The target, UmoC, had this sequence: MKELLLTTLCLLSLPAIAMTEKAEQETANALVSGDYQQLRNVAYGMETGSFGHDHNPIAACALRRVILLVNSDKVDMTDFNNEAIACRKIEVTDNQQAWETAFTIAKSISATKKK

The starting binder was a nanobody (VHH) with this sequence: EVQLVESGGGVVQPGGSLRLSCAASGFTFEIYWMHWVRQAPGKGPEWVSSISPLSTTILYADSVKGRFTISRDNSKNTLYLQMNSLRPEDTALYYCARTFPLKISSSGPSVRFDYSSQGTLVTVSS

The predicted pose of the binder on its target:
Amino acid sequence: MKELLLTTLCLLSLPAIAMTEKAEQETANALVSGDYQQLRNVAYGMETGSFGHDHNPIAACALRRVILLVNSDKVDMTDFNNEAIACRKIEVTDNQQAWETAFTIAKSISATKKK
Amino acid sequence: EVQLVESGGGVVQPGGSLRLSCAASGFTFEIYWMHWVRQAPGKGPEWVSSISPLSTTILYADSVKGRFTISRDNSKNTLYLQMNSLRPEDTALYYCARTFPLKISSSGPSVRFDYSSQGTLVTVSS
Repeated sequence: MKELLLTTLCLLSLPAIAMTEKAEQETANALVSGDYQQLRNVAYGMETGSFGHDHNPIAACALRRVILLVNSDKVDMTDFNNEAIACRKIEVTDNQQAWETAFTIAKSISATKKK
Repeated sequence: EVQLVESGGGVVQPGGSLRLSCAASGFTFEIYWMHWVRQAPGKGPEWVSSISPLSTTILYADSVKGRFTISRDNSKNTLYLQMNSLRPEDTALYYCARTFPLKISSSGPSVRFDYSSQGTLVTVSS
């Protein structure tokens, strides 16, 4: 009876590891492609801590800004509102990091697209 | 196929220096925060240092401030740790890790590393 309880507790960690690995791959794909929908999915996951993403409001804010910067042909008022909502959730002192992150990612994506 | 591969570990005397390298491939290196972490024999992981994508923010654990210098070369996809004035308590397996940009405190990153390397052994002994 004692040994069975300890074995059961070890098995509960597997789903979190698998979800984290998938979320990592989705993030990497979005950052390379700059794809409108992929970026939106990752930004939502980081904002809410869902779909295997860690809660990361600074990154979520940054990705909403990347969407505006690199997908101007697809963005609408909903995307501007999403940026406002996500970036309101970070401290004012973290806003510079969120912009620096956004510009770094946007520059990397834009360099790829000009090819 | 994300890869992080360290080199530069070895045996040195107290007061000596070592430079660790971490070569990255399979991802866009310049957009990630990079970190050094160490694990002494019989102990848990200890965060050592972090560097932002453009090297504009650099953070150290109190135990290494003034002795260790983190740097990166985005053109070579390589992370470095210059370790000076080494002490026996610096003996550990050193590995590098990455995260998406985040808030980092004096205790280290606030989220899990999404990828980390296998490590290189540093031994500081007479």

The site lay mostly on UmoC's helices, with neighbouring loop residues contributing. Numbering runs sequentially along each chain, without an antibody scheme. Binder Phe100 sat in a largely hydrophobic patch formed by target Thr27, Leu31, Met46, Ala59, Leu63 and Ile105. Around it, binder Arg98, Lys103 and Arg112 formed salt bridges with target Glu24, Asp94 and Asp54 respectively, while binder Trp33 hydrogen-bonded to target Gln97.

All structures and outcomes here were computed predictions, untested by experiment.

## Round 1: I31L, L54V

Together, I31L and L54V likely disfavored complex formation. Binder Ile31 had rested against target Leu31, Thr104 and Ile105, and binder Leu54 against target Glu100. Both mutations kept hydrophobic character, suggesting that shape mattered, but the variant could not be placed reliably. The starting design remained the parent sequence.

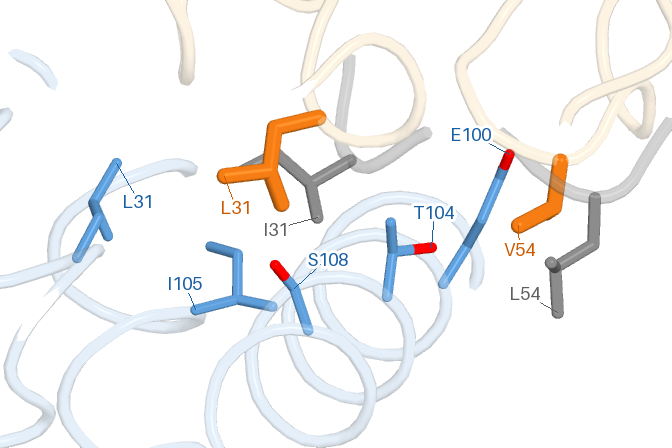
I31L and L54V near target Leu31, Glu100, Thr104 and Ile105, with old side chains gray, new ones orange and target residues blue. Dashes in these pictures mark polar contacts in a single prediction; the description keeps to bonds found in a majority of the models.

## Round 2: Y32A, R98H

Compared with the parent sequence, the binder carrying Y32A and R98H lost predicted affinity and was dropped. Binder Tyr32 had only grazed target Leu31, whereas Arg98 had paired with target Glu24. No dependable pose emerged, but a shorter, mostly neutral histidine would struggle to keep that salt bridge.

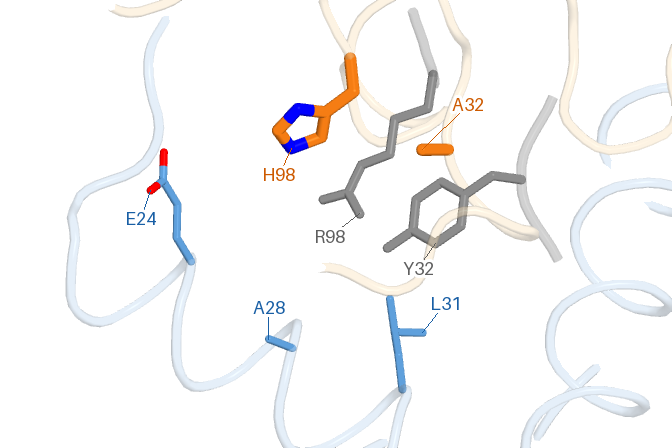
Y32A and R98H beside target Glu24, Ala28 and Leu31.

## Round 3: I31T, L102A, R112E

Predicted affinity following I31T, L102A and R112E decreased, and the parent sequence stood. The new pose was uncertain. Glutamate would plausibly repel target Asp54, the partner of binder Arg112, and threonine offered target Leu31 and Ile105 less hydrophobic surface. Binder Leu102 had made a backbone hydrogen bond with target Gln97, which alanine could in principle keep.

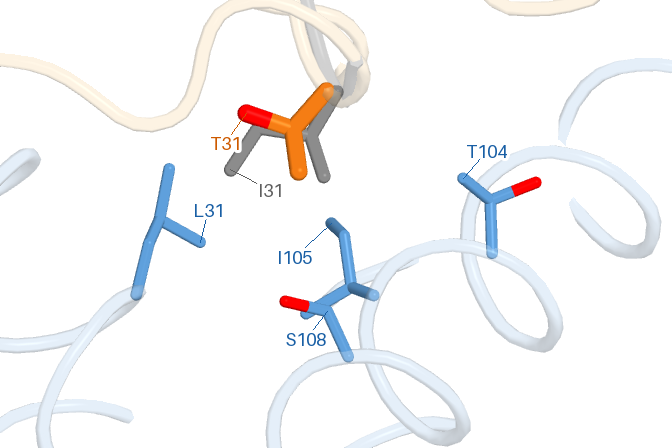
I31T laid onto the earlier pose, with target Leu31, Thr104 and Ile105.

## Round 4: I31Q, L54D, F100I

The combination of I31Q, L54D and F100I likely hindered binding and was discarded. With no trustworthy pose, the causes could only be inferred: glutamine made a hydrophobic contact polar, aspartate brought negative charge toward target Glu100, and isoleucine replaced the ring in the central patch with a smaller, beta-branched group.

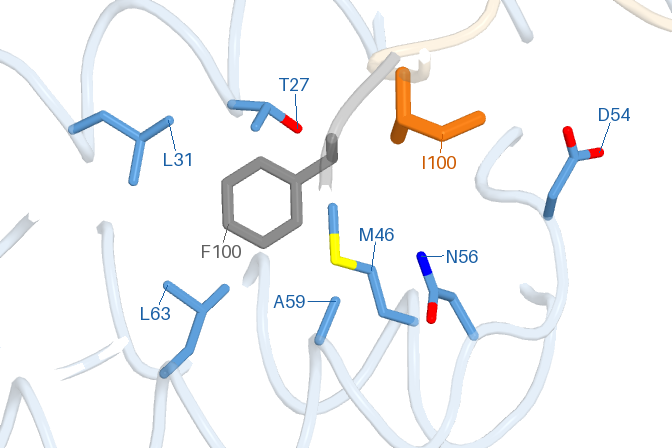
F100I laid onto the earlier pose, with target Leu31, Met46, Ala59 and Leu63.

## Round 5: I31W, F100N, P101D

The binder carrying I31W, F100N and P101D showed lower computed affinity than the parent sequence, which was retained. Its placement was unresolved. Tryptophan may have crowded target Thr104 and Ile105, and asparagine was probably too polar for the central patch. Aspartate added charge where binder Pro101 had lain against target Thr101.

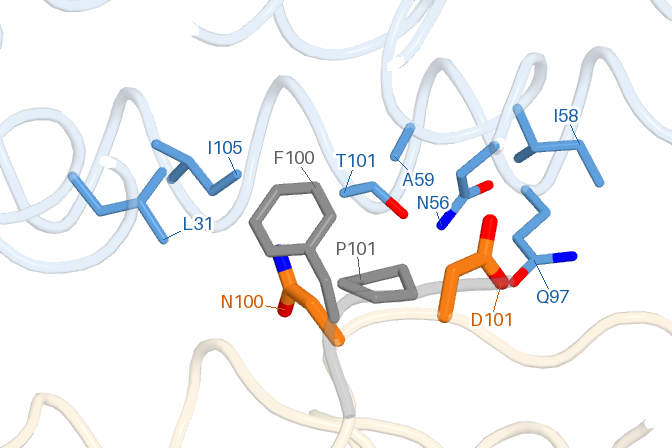
F100N and P101D laid onto the earlier pose, with target Leu31, Asn56, Ala59 and Thr101.

## Round 6: F100V, V111L, R112F

After F100V, V111L and R112F, modelled affinity fell, so none was kept. Binder Val111 and Arg112 had both contacted target Asp54. Although the new contacts were uncertain, phenylalanine could not supply the salt bridge, and valine probably underfilled the central patch.

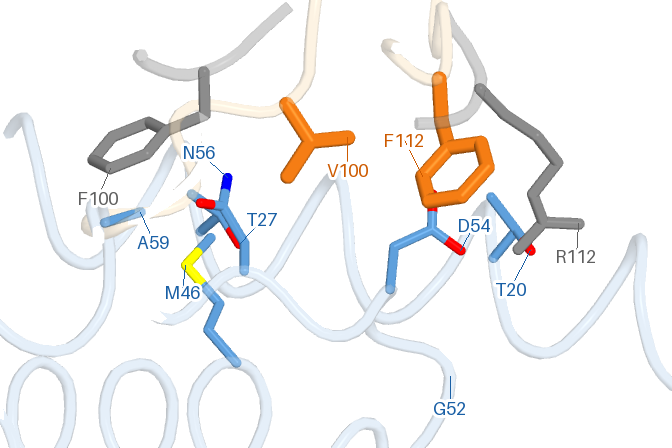
R112F and F100V laid onto the earlier pose, with target Thr27, Met46 and Asp54.

## Round 7: E30D, R112Y

E30D with R112Y likely disfavored the complex, leaving the parent sequence in place. Binder Glu30 had only brushed target Thr104 and Ser108, so losing the arginine's charge beside target Asp54 seemed the likelier cause. There was no reliable pose to support this.

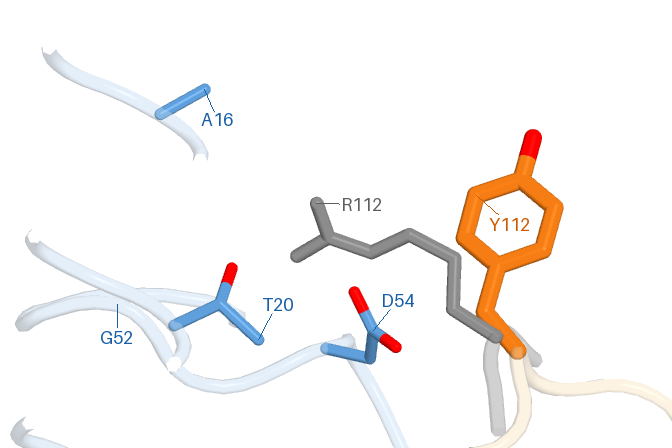
R112Y laid onto the earlier pose, with target Thr20, Gly52 and Asp54.

## Round 8: P53Q, P101A

Against the parent sequence, the binder carrying P53Q and P101A showed a large gain in predicted affinity. Binder Pro53 had lacked a consistent contact, but Gln53 made a backbone hydrogen bond with target Glu100 and a hydrogen bond to target Thr101. Binder Ala101 settled against target Ala59, giving up the proline's contacts with target Asn56 and Thr101.

The pose shifted, and binder Arg112 gained a salt bridge to target Glu24. Glutamine's ability to donate and accept hydrogen bonds plausibly helped, though neither mutation was tested alone. Both entered the parent sequence.

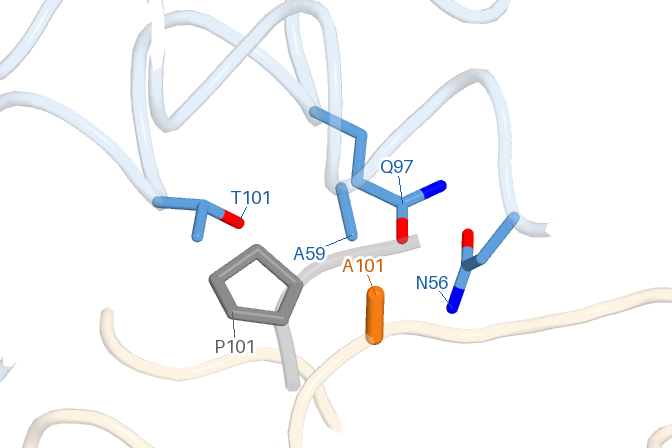
P101A among target Asn56, Ala59, Gln97 and Thr101.

## Round 9: S52D, S55D, V111S

Expected affinity following S52D, S55D and V111S dropped sharply, and the variant was rejected. Binder Ser52 had hydrogen-bonded to target Glu100, with Ser55 close by, while Val111 had only skimmed target Leu9. No convincing pose remained, but repulsion between the new aspartates and target Glu100 was a reasonable explanation.

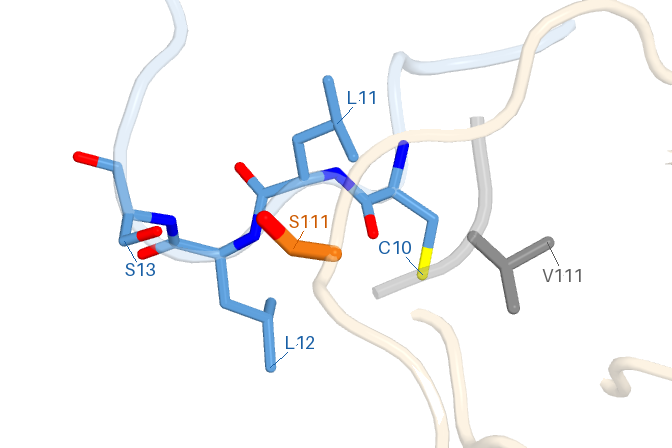
V111S laid onto the earlier pose, with target Cys10, Leu11, Leu12 and Ser13.

## Round 10: T28I, L102F

T28I and L102F likely favored complex formation, and both were carried forward. Binder Thr28 had scarcely reached target Ser108, whereas Ile28 found a hydrophobic partner in target Val32. Binder Phe102 made a backbone hydrogen bond with target Gln97, against which the leucine had leaned. As the pose moved, binder Thr56 gained a hydrogen bond to target Gln96, and binder Ala101 a backbone bond with target Asn56. The benefit may have been spread among these changes.

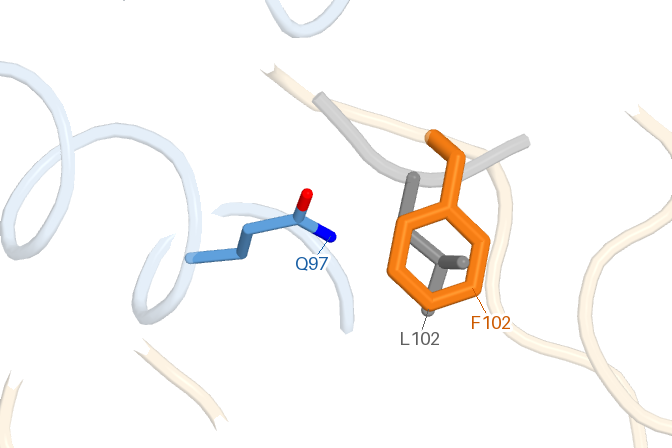
L102F beside target Gln97.

## Round 11: Q53H, F102V

The binder with Q53H and F102V lost predicted affinity relative to the parent sequence and was set aside. Binder His53 touched target Thr101 and Thr104 but lacked the glutamine's hydrogen bonds. In the altered pose, binder Ser52 and Leu54 also lost their bonds to target Glu100, although Arg112 paired with target Asp54. Binder Val102 kept the backbone bond with target Gln97, pointing tentatively to Q53H as the cause.

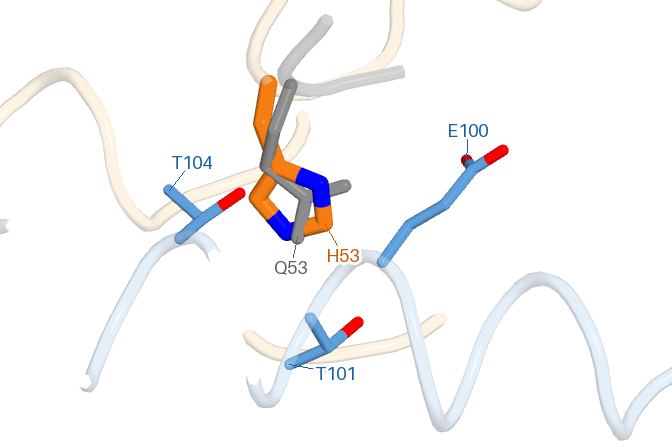
Q53H beside target Glu100, Thr101 and Thr104.

## Round 12: I31N, F102I

With I31N and F102I, computed affinity declined, and the parent sequence was kept. Binder Asn31 still touched target Ile105 and hydrogen-bonded to target Ser108, but no longer met target Leu31 or Thr104. Binder Ile102 preserved the backbone bond, while Gln53 and Thr56 lost bonds to target Glu100 and Gln96 respectively. The new polar contact and some added packing elsewhere apparently did not compensate.

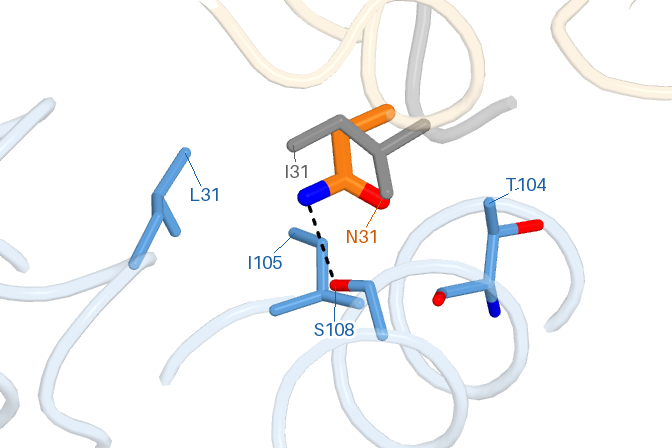
I31N among target Leu31, Thr104, Ile105 and Ser108.

## Round 13: I28Q, R112E

I28Q plus R112E likely worked against complex formation and was not adopted. In a shifted pose, binder residue 28 traded hydrophobic contact with target Val32 for a hydrogen bond to target Ser108. Binder Glu112 lay against target Ala18, without the arginine's salt bridge to target Glu24. Either loss could have been responsible.

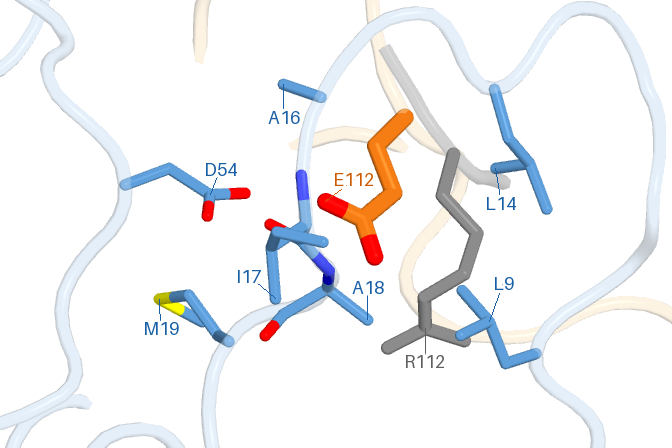
R112E with the old binder laid onto the new pose, near target Ala18, Met19 and Asp54.

## Round 14: E30K, Q53P

The binder carrying E30K and Q53P showed a large loss of modelled affinity, so the parent sequence stayed. Its position on the target was unclear. Binder Glu30 had been peripheral, whereas Gln53 had bonded to target Glu100 and Thr101. Proline, lacking both a polar side chain and a backbone NH, probably disrupted that network, though the charge reversal may have contributed.

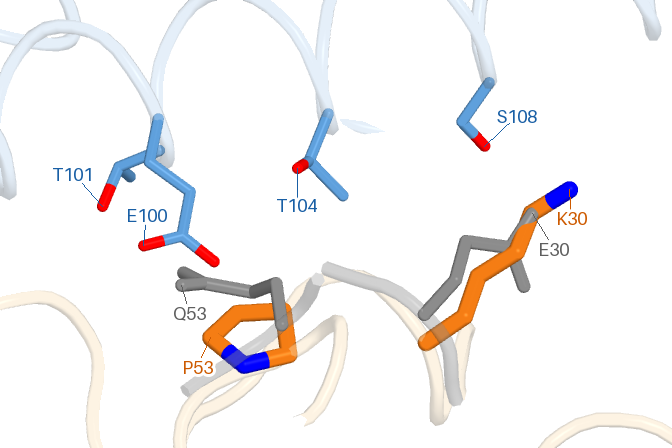
Q53P and E30K near target Glu100, Thr101, Thr104 and Ser108.

## Round 15: I31V, T56V, F100L

Predicted affinity following I31V, T56V and F100L increased, making this variant the parent sequence. Binder Leu100 covered less of the central patch than phenylalanine had, but held target Leu31 and Met46 and added a backbone hydrogen bond with target Thr101. Binder Val31 kept target Thr104 and Ile105 while releasing target Leu31. Binder Val56 stayed against target Glu100 without threonine's hydrogen bonds.

The pose adjusted, bringing binder Ile28 and Tyr32 onto target Leu31 and binder Gln53 against target Thr101, while binder Ala101 lost its bond with target Asn56. The smaller side chains may have let their neighbours seat more closely.

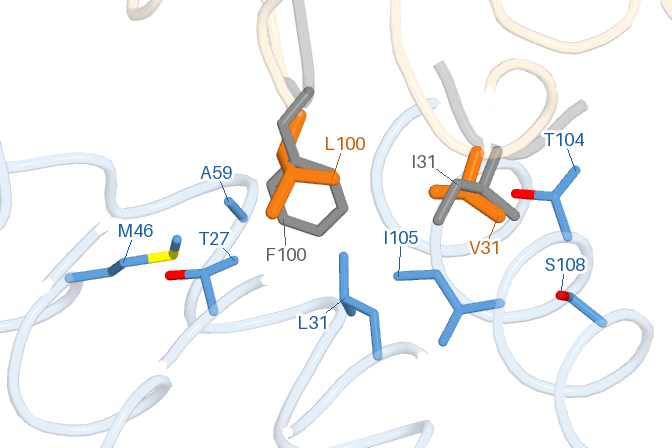
F100L and I31V among target Leu31, Met46, Thr104 and Ile105.

## Round 16: F102L, S106P, V111G

F102L, S106P and V111G likely left complex formation about the same, and were not carried forward. Despite a change in pose, binder Leu102 retained the backbone bond with target Gln97. Binder positions 106 and 111 had no persistent target contact before or after, which probably explained their tolerance.

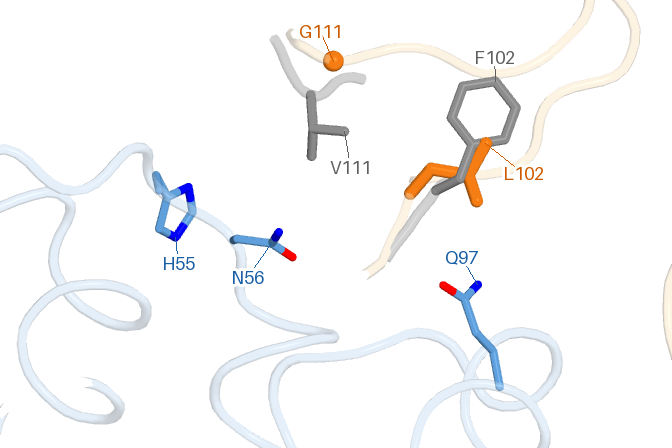
F102L and V111G with target His55, Asn56 and Gln97.

## Round 17: E30D, F102L, R112Y

Relative to the parent sequence, the binder carrying E30D, F102L and R112Y had far lower predicted affinity and was discarded. Binder Arg112 had paired with target Asp54, but tyrosine found no stable partner. The pose moved, costing binder Gln53 its packing and Leu100 its backbone bond with target Thr101. Binder Asp30 remained marginal, and F102L had been tolerated in round 16, making R112Y the main suspect.

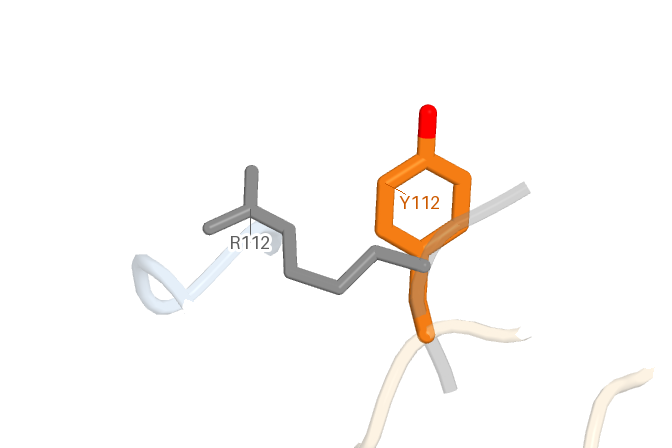
R112Y with the old binder laid onto the new pose and no target residue close enough to draw.

## Round 18: S52A, A101T

After S52A and A101T, expected affinity decreased, and neither was retained. Alanine removed the hydroxyl through which binder Ser52 had bonded to target Glu100. Binder Thr101 kept contact with target Ile58 and Ala59 and added a hydrogen bond to target Asn56. That gain was apparently outweighed, since binder Gln53 also lost its backbone bond with target Glu100, and both it and Ile28 lost some packing.

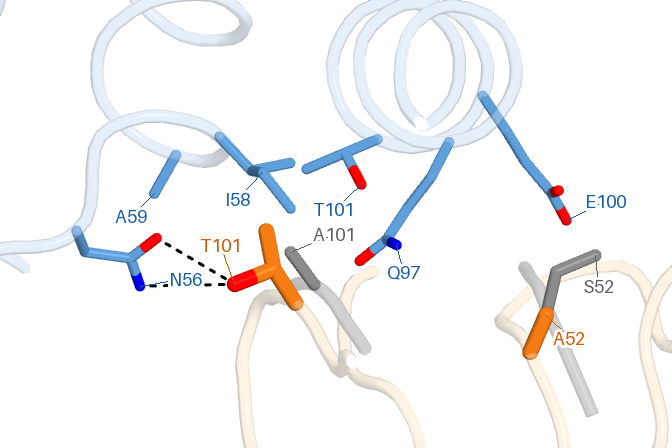
A101T and S52A near target Asn56, Ile58, Ala59 and Glu100.

## The resulting design

The best design came from round 15: EVQLVESGGGVVQPGGSLRLSCAASGFIFEVYWMHWVRQAPGKGPEWVSSISQLSVTILYADSVKGRFTISRDNSKNTLYLQMNSLRPEDTALYYCARTLAFKISSSGPSVRFDYSSQGTLVTVSS

It carried T28I, I31V, P53Q, T56V, F100L, P101A and L102F. Its predicted binding was far better than the starting design's, with moderate confidence in the modelled interface.

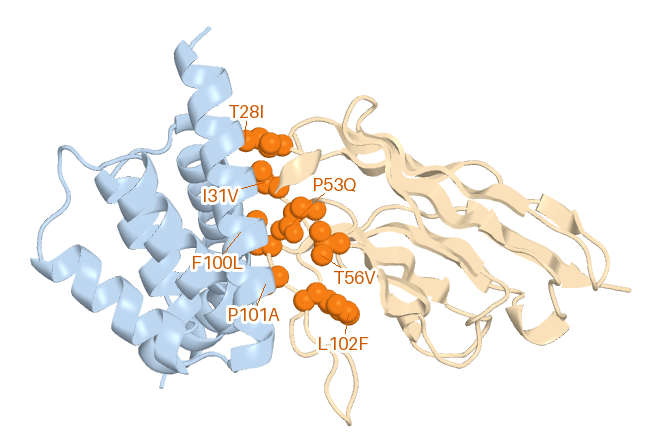
The whole final complex, with UmoC pale blue, the binder pale orange and side chains that differ from the start as orange spheres.

## What UmoC wanted from a binder

Mutations always came in groups, so preferences at single positions remained inferences. The predictions favored hydrophobic side chains at binder positions 28, 31 and 100, facing target Leu31, Val32, Met46 and Ile105. Isoleucine, valine and leucine respectively served in the best design, with a small Ala101 against target Ile58 and Ala59.

They also favored neutral hydrogen-bonding residues, binder Ser52 and Gln53, at target Glu100 and Thr101, and positive charge at binder position 112, near target Asp54 or Glu24. Binder Trp33 and Lys103 held target Gln97 and Asp94 but were never varied. Binder position 102 bonded through the backbone and accepted phenylalanine or leucine.

On the binder, the predictions argued against acidic residues at 52, 54 and 55, polar residues at 28, 31 and 100, proline or histidine at 53, and replacing Arg98 or Arg112.